The target is a glycoside hydrolase family 2 catalytic domain-containing protein from Rhabditida, possibly one domain of it: MLKLACRRRGDLLDIICINRYFGWYIDTGYLETINHSWVFEVNNWKLRYNKPIIVSEYGAEALPGLNQDPSHVFSEQYQQELLKQTHYAFDILRKTHAITGEMIWNLADFMTADAVTRVVGNHKGVLTRNRQPKMAAYILKNRYENLEKMKD

The starting design is a 72-residue minibinder: SRYRAVLSIRDRRTGDELMKLAFPGQDDYDLLRRIARLMARMLRQRLRDDPDIYVVYRILRGDEEVAREEFR

Here is the predicted structure of the unmutated complex.
């Protein structure tokens, strides 16, 4: 699974950007591992480089209208639960100042040109292609409301 | 915390905020501005195929805007 470091000309590691999809590309379907995996991964980066870290991509696909109980990958419930577990990990990491930014992949669904790896576009949005909310959209809205109140 | 940042996707014609991403408060202005700028650039690049929007970050101290940058 690829990690991404944000680089500037002349300085390789000003800000570390981590792209991970725990519960989606790694440990697919295992919501219970997400918290530990994020905390472990980020803390290792912090120990090695001691630079500011942002999580620049995280998320899961959800097909609009696919609802299951219990949740299953590609369901809206699964995307929602993955976000909750991920945000819980980020709160732990912010209390130790291990991350200073977070950005989901993605805000809205889109079509991709890559037909081999993605069928009928990319469904990692919390909004559909026509900007209608999936269940996870409300999780994300609440996340940002809570972050505005948070002292870091 | 002395500073906070808001990252917005805005309608290019009206300036209306279409979506907001928020940051927790931060005492380190330079760090907060660098993070906000990086995230704004990344977001604009992700939305490069949409000509009808722009991205902006704002740094606030209390109610006062102390920095702003737009990415069109």
């Amino acid at each position: 699974m690829l990690k991404l470091a944000c680089r500037r000309r002349g300085d390789l590691l000003d800000i570390i950007c981590i792209n991970r999809y725990f519960g989606w590309y790694i440990d697919t379907g295992y919501l219970e591992t997400i918290n530990h995996s994020w905390v472990f991964e980020v803390n290792n980066w912090k120990l090695r480089y001691n630079k500011p870290i942002i999580v620049s991509e995280y998320g899961a696909e959800a097909l609009p209208g696919l609802n299951q109980d219990p949740s299953h990958v590609f369901s809206e419930q699964y995307q929602q639960e993955l976000l909750k577990q991920t945000h819980y990990a980020f709160d732990i990491l912010r209390k130790t100042h291990a991350i200073t930014g977070e950005m989901i992949w993605n805000l809205a669904d889109f079509m991709t040109a890559d037909a081999v790896t993605r069928v009928v576009g990319n469904h990692k949005g919390v909004l559909t292609r026509n900007r209608q909310p999936k269940m996870a959209a409300y999780i994300l809205k609440n996340r940002y409301e809570n972050l505005e109140k948070m002292k870091d | 915390s002395r500073y906070r940042a808001v990252l917005s996707i805005r309608d290019r014609r009206t300036g209306d905020e279409l979506m907001k991403l928020a940051f927790p408060g931060q005492d380190d202005y330079d760090l907060l501005r660098r993070i906000a700028r990086l995230m704004a650039r990344m977001l604009r690049q992700r939305l490069r195929d949409d000509p009808d929007i722009y991205v902006v970050y704002r740094i606030l101290r209390g109610d006062e805007e102390v920095a702003r940058e737009e990415f069109r």

The binder initially meets the site with its second strand and first helix. The strand lies against target L107 and the helical residues Y144, L147 and E148. The helix covers a largely nonpolar patch that includes target I15, I54 and M103. All structures and binding outcomes described here come from computation rather than measurement.

## Trial 1: positions 9, 22 and 23

What do I9R, A22L and F23M do to the binder's first two strands? A22 rests against target Y144 and E148, while I9 only grazes target L107, and F23 target T100, L147 and E148.

Result: The variant is predicted to bind much more weakly, and no reliable bound structure emerges. A charge near a leucine or crowding at position 22 could be responsible.

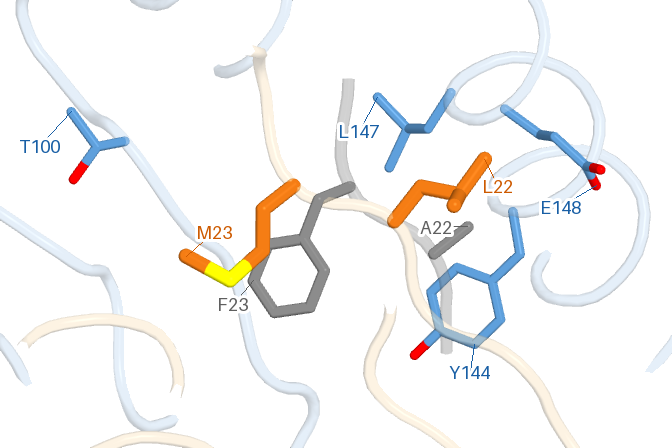
A22L and F23M near target T100, Y144, L147 and E148, with old side chains gray, new ones orange and target residues blue. Only one of the repeated predictions is pictured each time, with dashes for its possible hydrogen bonds; some don't hold up in repeat predictions, and the text doesn't count them.

## Trial 2: position 25

What happens with G25H in the second strand? The glycine makes backbone hydrogen bonds with target M150 and D152.

Result: This is expected to be a stronger binder and becomes the best design so far. H25 keeps those bonds, adds one to the backbone of target E148 and touches target K151. Having a polar side chain probably lets it engage groups that glycine cannot reach.

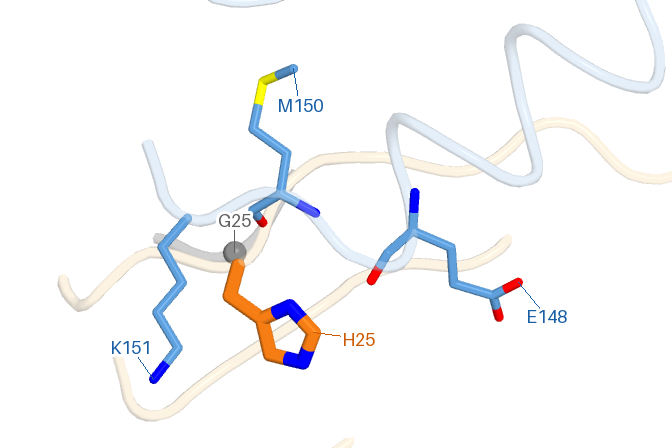
G25H beside target E148, M150 and K151.

## Trial 3: positions 23 and 25

How do F23Y and H25D fare together? Binder F23 skims target T100, L147 and E148, and H25 engages target E148 and M150 through D152.

Result: The pair is predicted to stabilize the complex, and both are carried forward. Y23 lies against target Y144, L147 and E148, and its backbone bonds to target R94. D25 trades the histidine's contacts for a backbone bond with target T100. The strand seems better seated, though neither change can be credited alone.

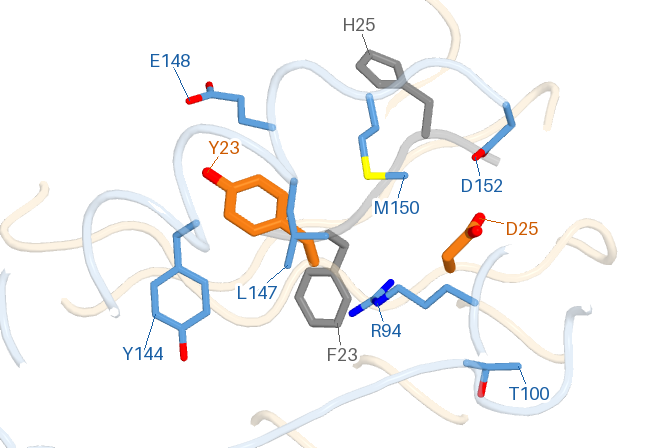
F23Y and H25D among target R94, T100, Y144, L147, E148, M150 and D152.

## Trial 4: position 39

What does M39L do in the binder helix? The methionine contacts target I54, G101, E102 and M103.

Result: The variant is predicted to bind far more weakly. L39 keeps target I54 and M103 but loses G101 and E102, and binder A22 loses its bond to target R94. Methionine's longer, flexible chain probably fits where branched leucine cannot.

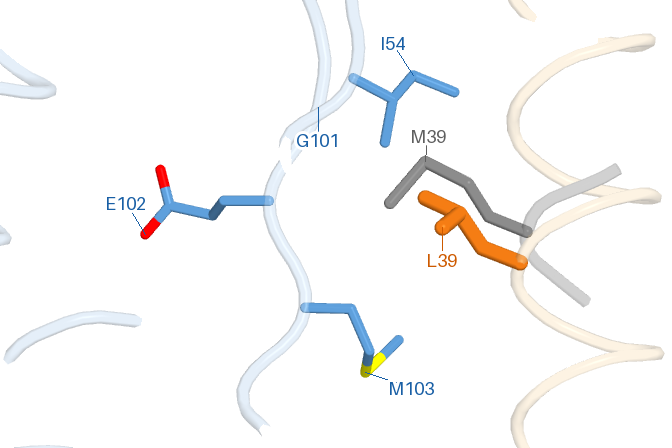
M39L against target I54, G101, E102 and M103.

## Trial 5: positions 34, 39 and 41

What follows from R34L, M39A and R41H, all in the helix? R34 forms a salt bridge with target D11, M39 sits against target I54 and M103, and R41 is near the like-charged target R8.

Result: A much weaker binder is expected, with no dependable placement on the target. Removing the salt bridge and most of the methionine plausibly outweighs any relief of charge repulsion.

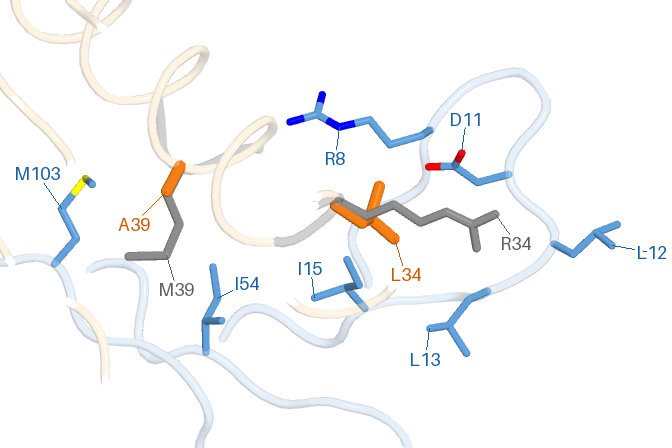
M39A and R34L, laid onto the earlier design's pose, near target D11, L13, I54 and M103.

## Trial 6: positions 19, 21 and 23

What is the effect of M19L, L21T and Y23F along the second strand? All three original residues touch target Y144. M19 also meets target L107, and Y23 target R94, L147 and E148.

Result: The changes are predicted to destabilize the complex greatly. L19 and T21 keep the same partners, but F23 only brushes target R94 and T100. The lost tyrosine contacts are a likely cause, although the smaller, polar threonine may contribute.

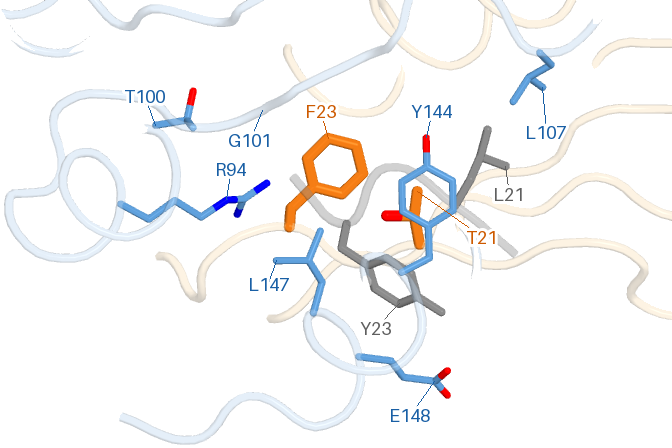
Y23F and L21T near target R94, T100, L107, Y144, L147 and E148.

## Trial 7: positions 19, 26 and 46

How does the binder respond to M19Y, Q26Y and R46N? In the strand, M19 contacts target L107 and Y144, and Q26 grazes target T100. Helix residue R46 bonds to the backbone of target S56 and I104 and leans on W105.

Result: Binding is predicted to be far weaker, and the bound arrangement is uncertain. Asparagine is probably too short to replace arginine's bonds, though either tyrosine could also interfere.

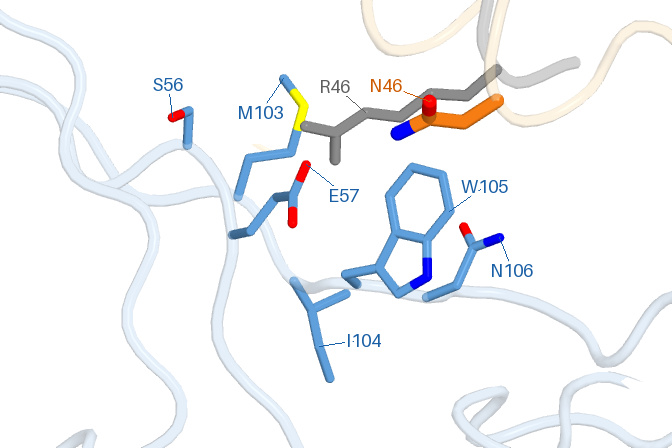
R46N near target S56, E57, I104 and W105.

## Trial 8: position 34

What does R34Y do on its own? This helix arginine pairs with target D11.

Result: The variant is expected to be a weaker binder. Y34 settles against target L13 and I15, but the salt bridge goes, as does binder L31's contact with target L13. The new nonpolar contact apparently cannot make up for these losses.

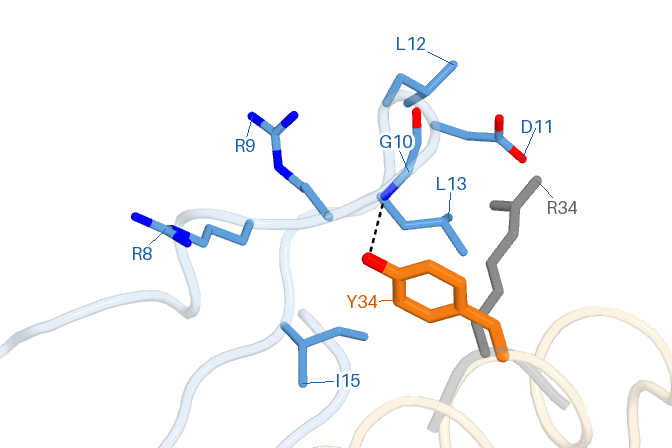
R34Y beside target D11, L12, L13 and I15.

## Trial 9: positions 21 and 46

What comes of L21N with R46P? Strand residue L21 touches target Y144, and helix residue R46 bonds to the backbone of target S56 and I104.

Result: The pair is predicted to destabilize the complex severely, leaving no trustworthy pose. Proline cannot donate those hydrogen bonds and tends to disrupt helices, while asparagine makes a nonpolar contact polar. Either could explain the loss.

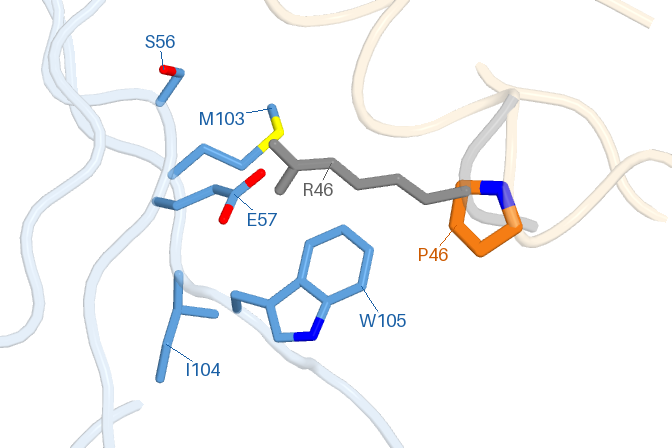
R46P, laid onto the earlier design's pose, near target S56, I104 and W105.

## Trial 10: positions 3 and 38

What happens with Y3F and L38G? Binder Y3, in the first strand, has no lasting target contact, while L38 in the helix rests on target C6 and I15.

Result: This variant is predicted to bind much more weakly, and it cannot be placed reliably. Glycine is the likelier cause, since it removes a nonpolar contact and makes a helix more flexible.

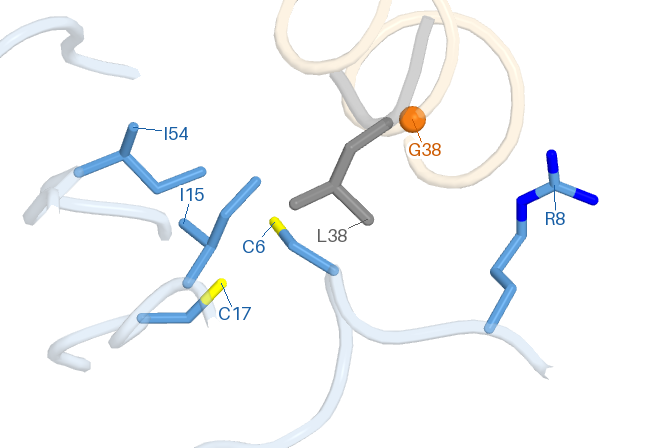
L38G near target C6, I15, C17 and I54.

## Trial 11: positions 9, 24 and 56

What do I9V, P24F and V56A do, one in each binder strand? I9 lightly touches target L107, P24 skims target R94, T100 and G101, and V56 has no steady target partner.

Result: The variant is predicted to bind more tightly, and all three changes enter the best design so far. The pose shifts. F24 lies against target I54, T100 and G101, V9 meets target L107, and A56 still has no partner. Binder R2 and R4 gain bonds to target H97 and L147, respectively, while binder M19 and L21 leave target Y144. The ring may fill space that proline left open, but its effect is not isolated.

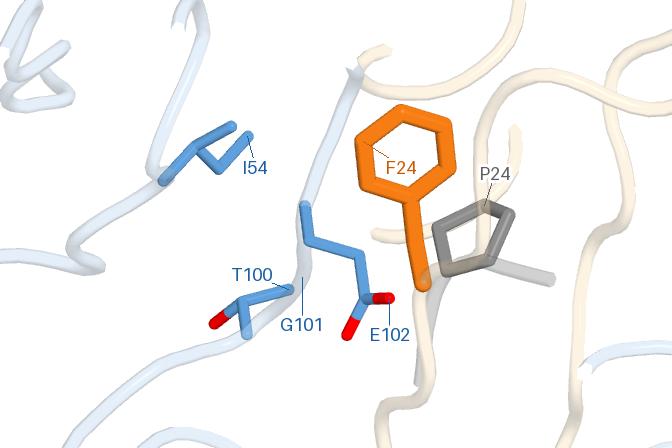
P24F against target I54, T100, G101 and E102.

## Trial 12: position 41

What does R41K change? In the current pose, this helix arginine forms a salt bridge with target D11.

Result: Predicted binding is about the same, so R41 stays. K41 loses the bridge and only grazes target R8, suggesting that this particular charge pair contributes little.

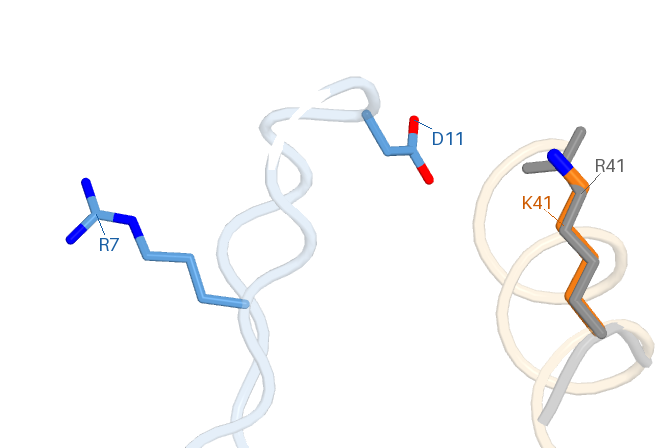
R41K near target R7 and D11.

## Trial 13: positions 22 and 31

How do A22K and L31F fare? Strand residue A22 now sits against target M103, and helix residue L31 brushes target L13 and P52.

Result: A far weaker binder is expected, with no credible bound structure. A long, charged lysine probably suits the nonpolar spot at position 22 poorly, although the phenylalanine may also crowd the interface.

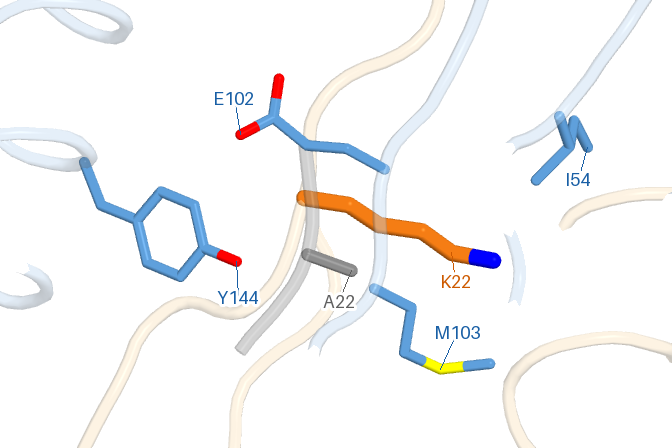
A22K near target I54, E102, M103 and Y144.

## Trial 14: positions 18 and 25

What follows from L18F and D25Y in the second strand? L18 touches target R131, while D25 touches target R94 and shares a backbone bond with target T100.

Result: The complex is predicted to be about as stable, and neither change is kept. F18 stays on target R131. Y25 retains the aspartate's contacts, extends over target I99 through G101 and bonds to E102. Binder R2 loses target H97, however, so gains and losses may cancel.

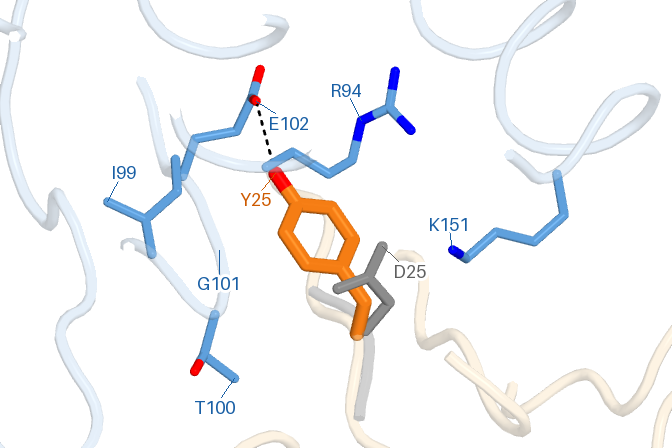
D25Y among target R94, I99, T100, G101, E102 and K151.

## Trial 15: positions 21 and 52

What is the effect of L21A with D52E? Binder L21 now contacts target I104 and L107 and shares a backbone bond with I104. Loop residue D52 just reaches target R131.

Result: The variant is predicted to bind more weakly. E52 gains a salt bridge with target R131, but A21 loses target I104, backbone bond included. Leucine's bulk may help hold the strand in place.

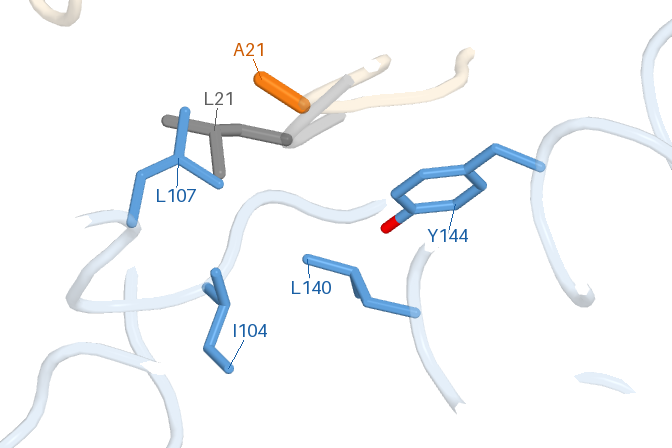
L21A near target I104, L107, L140 and Y144.

## Trial 16: positions 21 and 52

And what about L21M with D52A? Again, binder L21 starts against target I104 and L107, and D52 at the fringe of target R131.

Result: Binding is expected to be essentially unchanged, and the variant is set aside. M21 preserves leucine's contacts and backbone bond and adds target N106, while A52 remains marginal. Another large nonpolar side chain seems able to fill leucine's role.

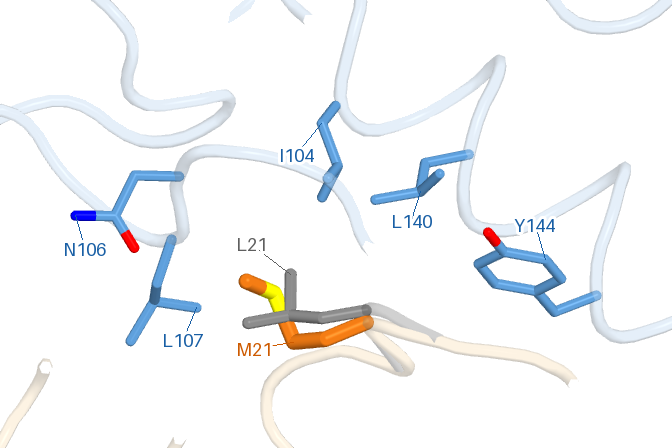
L21M near target I104, N106, L107, L140 and Y144.

## Trial 17: positions 25, 47 and 56

What do D25L, L47M and A56V do together? Strand residue D25 meets target R94 and T100, helix residue L47 touches target L107, and A56 makes no lasting target contact.

Result: Predicted binding hardly moves, so none is adopted. Each new residue mirrors the old one's contacts. L25 keeps the backbone bond with target T100, suggesting that aspartate's charge is dispensable here.

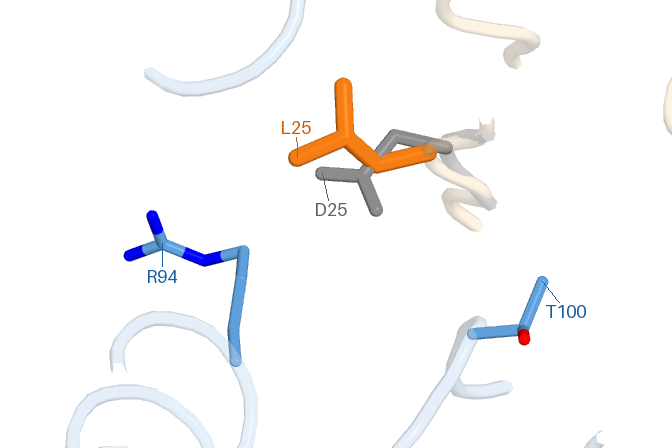
D25L beside target R94 and T100.

## Trial 18: positions 7 and 21

How does L7F combine with L21A? In the binder's first strand, L7 grazes target M103, while L21 in the second holds target I104 and L107.

Result: These changes are predicted to destabilize the complex. F7 finds no steady partner, and A21 again loses target I104 and the backbone bond. The same loss alongside a different companion change points toward the alanine.

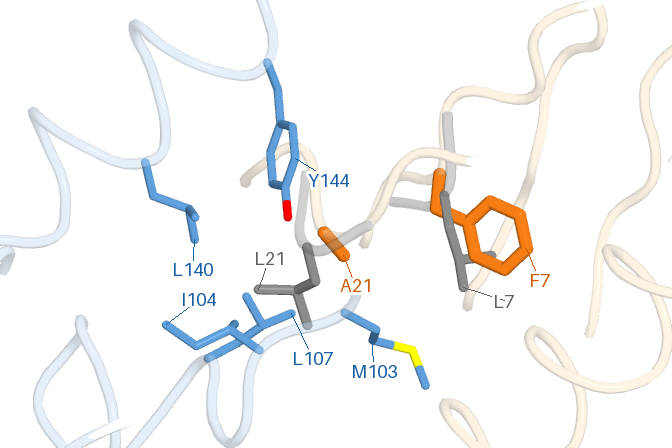
L21A and L7F near target M103, I104, L107, L140 and Y144.

## The overall best design

The best design comes from trial 11 and carries I9V, F23Y, P24F, G25D and V56A. It is predicted to bind far more tightly than the starting design, with a confidently modelled interface.

Its sequence is: SRYRAVLSVRDRRTGDELMKLAYFDQDDYDLLRRIARLMARMLRQRLRDDPDIYVAYRILRGDEEVAREEFR

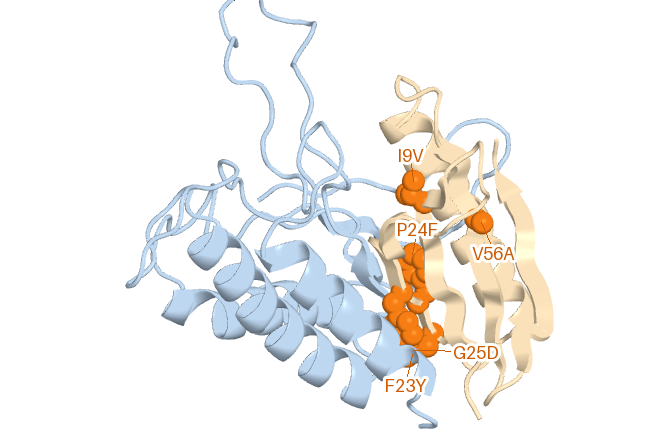
The whole final complex, with the target pale blue, the binder pale orange and side chains that differ from the start as orange spheres.

## What this target wants

The predictions favor a binder strand that pairs with the target backbone, through positions 21, 23 and 25 to target I104, E102 and T100, respectively. Along it they favor leucine or methionine at 21, a small alanine at 22, tyrosine at 23 against target Y144 and L147, and phenylalanine at 24 against target I54. Support for positions 22 through 24 comes only from combined changes. Position 25 accepts aspartate, leucine or tyrosine.

On the binder helix, the clearest predicted preferences are methionine at 39, over target I54 and M103, and arginine at 34, by the target loop around D11. Leucine at 38 and arginine at 46, which reaches target S56, E57 and W105, also appear worth keeping, while position 41 tolerates lysine.

The predictions argue against shortening 39, putting small or polar residues at 21, enlarging 22, or placing glycine or proline in the helix at 38 or 46. They also suggest that an extra contact at the edge of the site does not compensate for loosening the paired strand.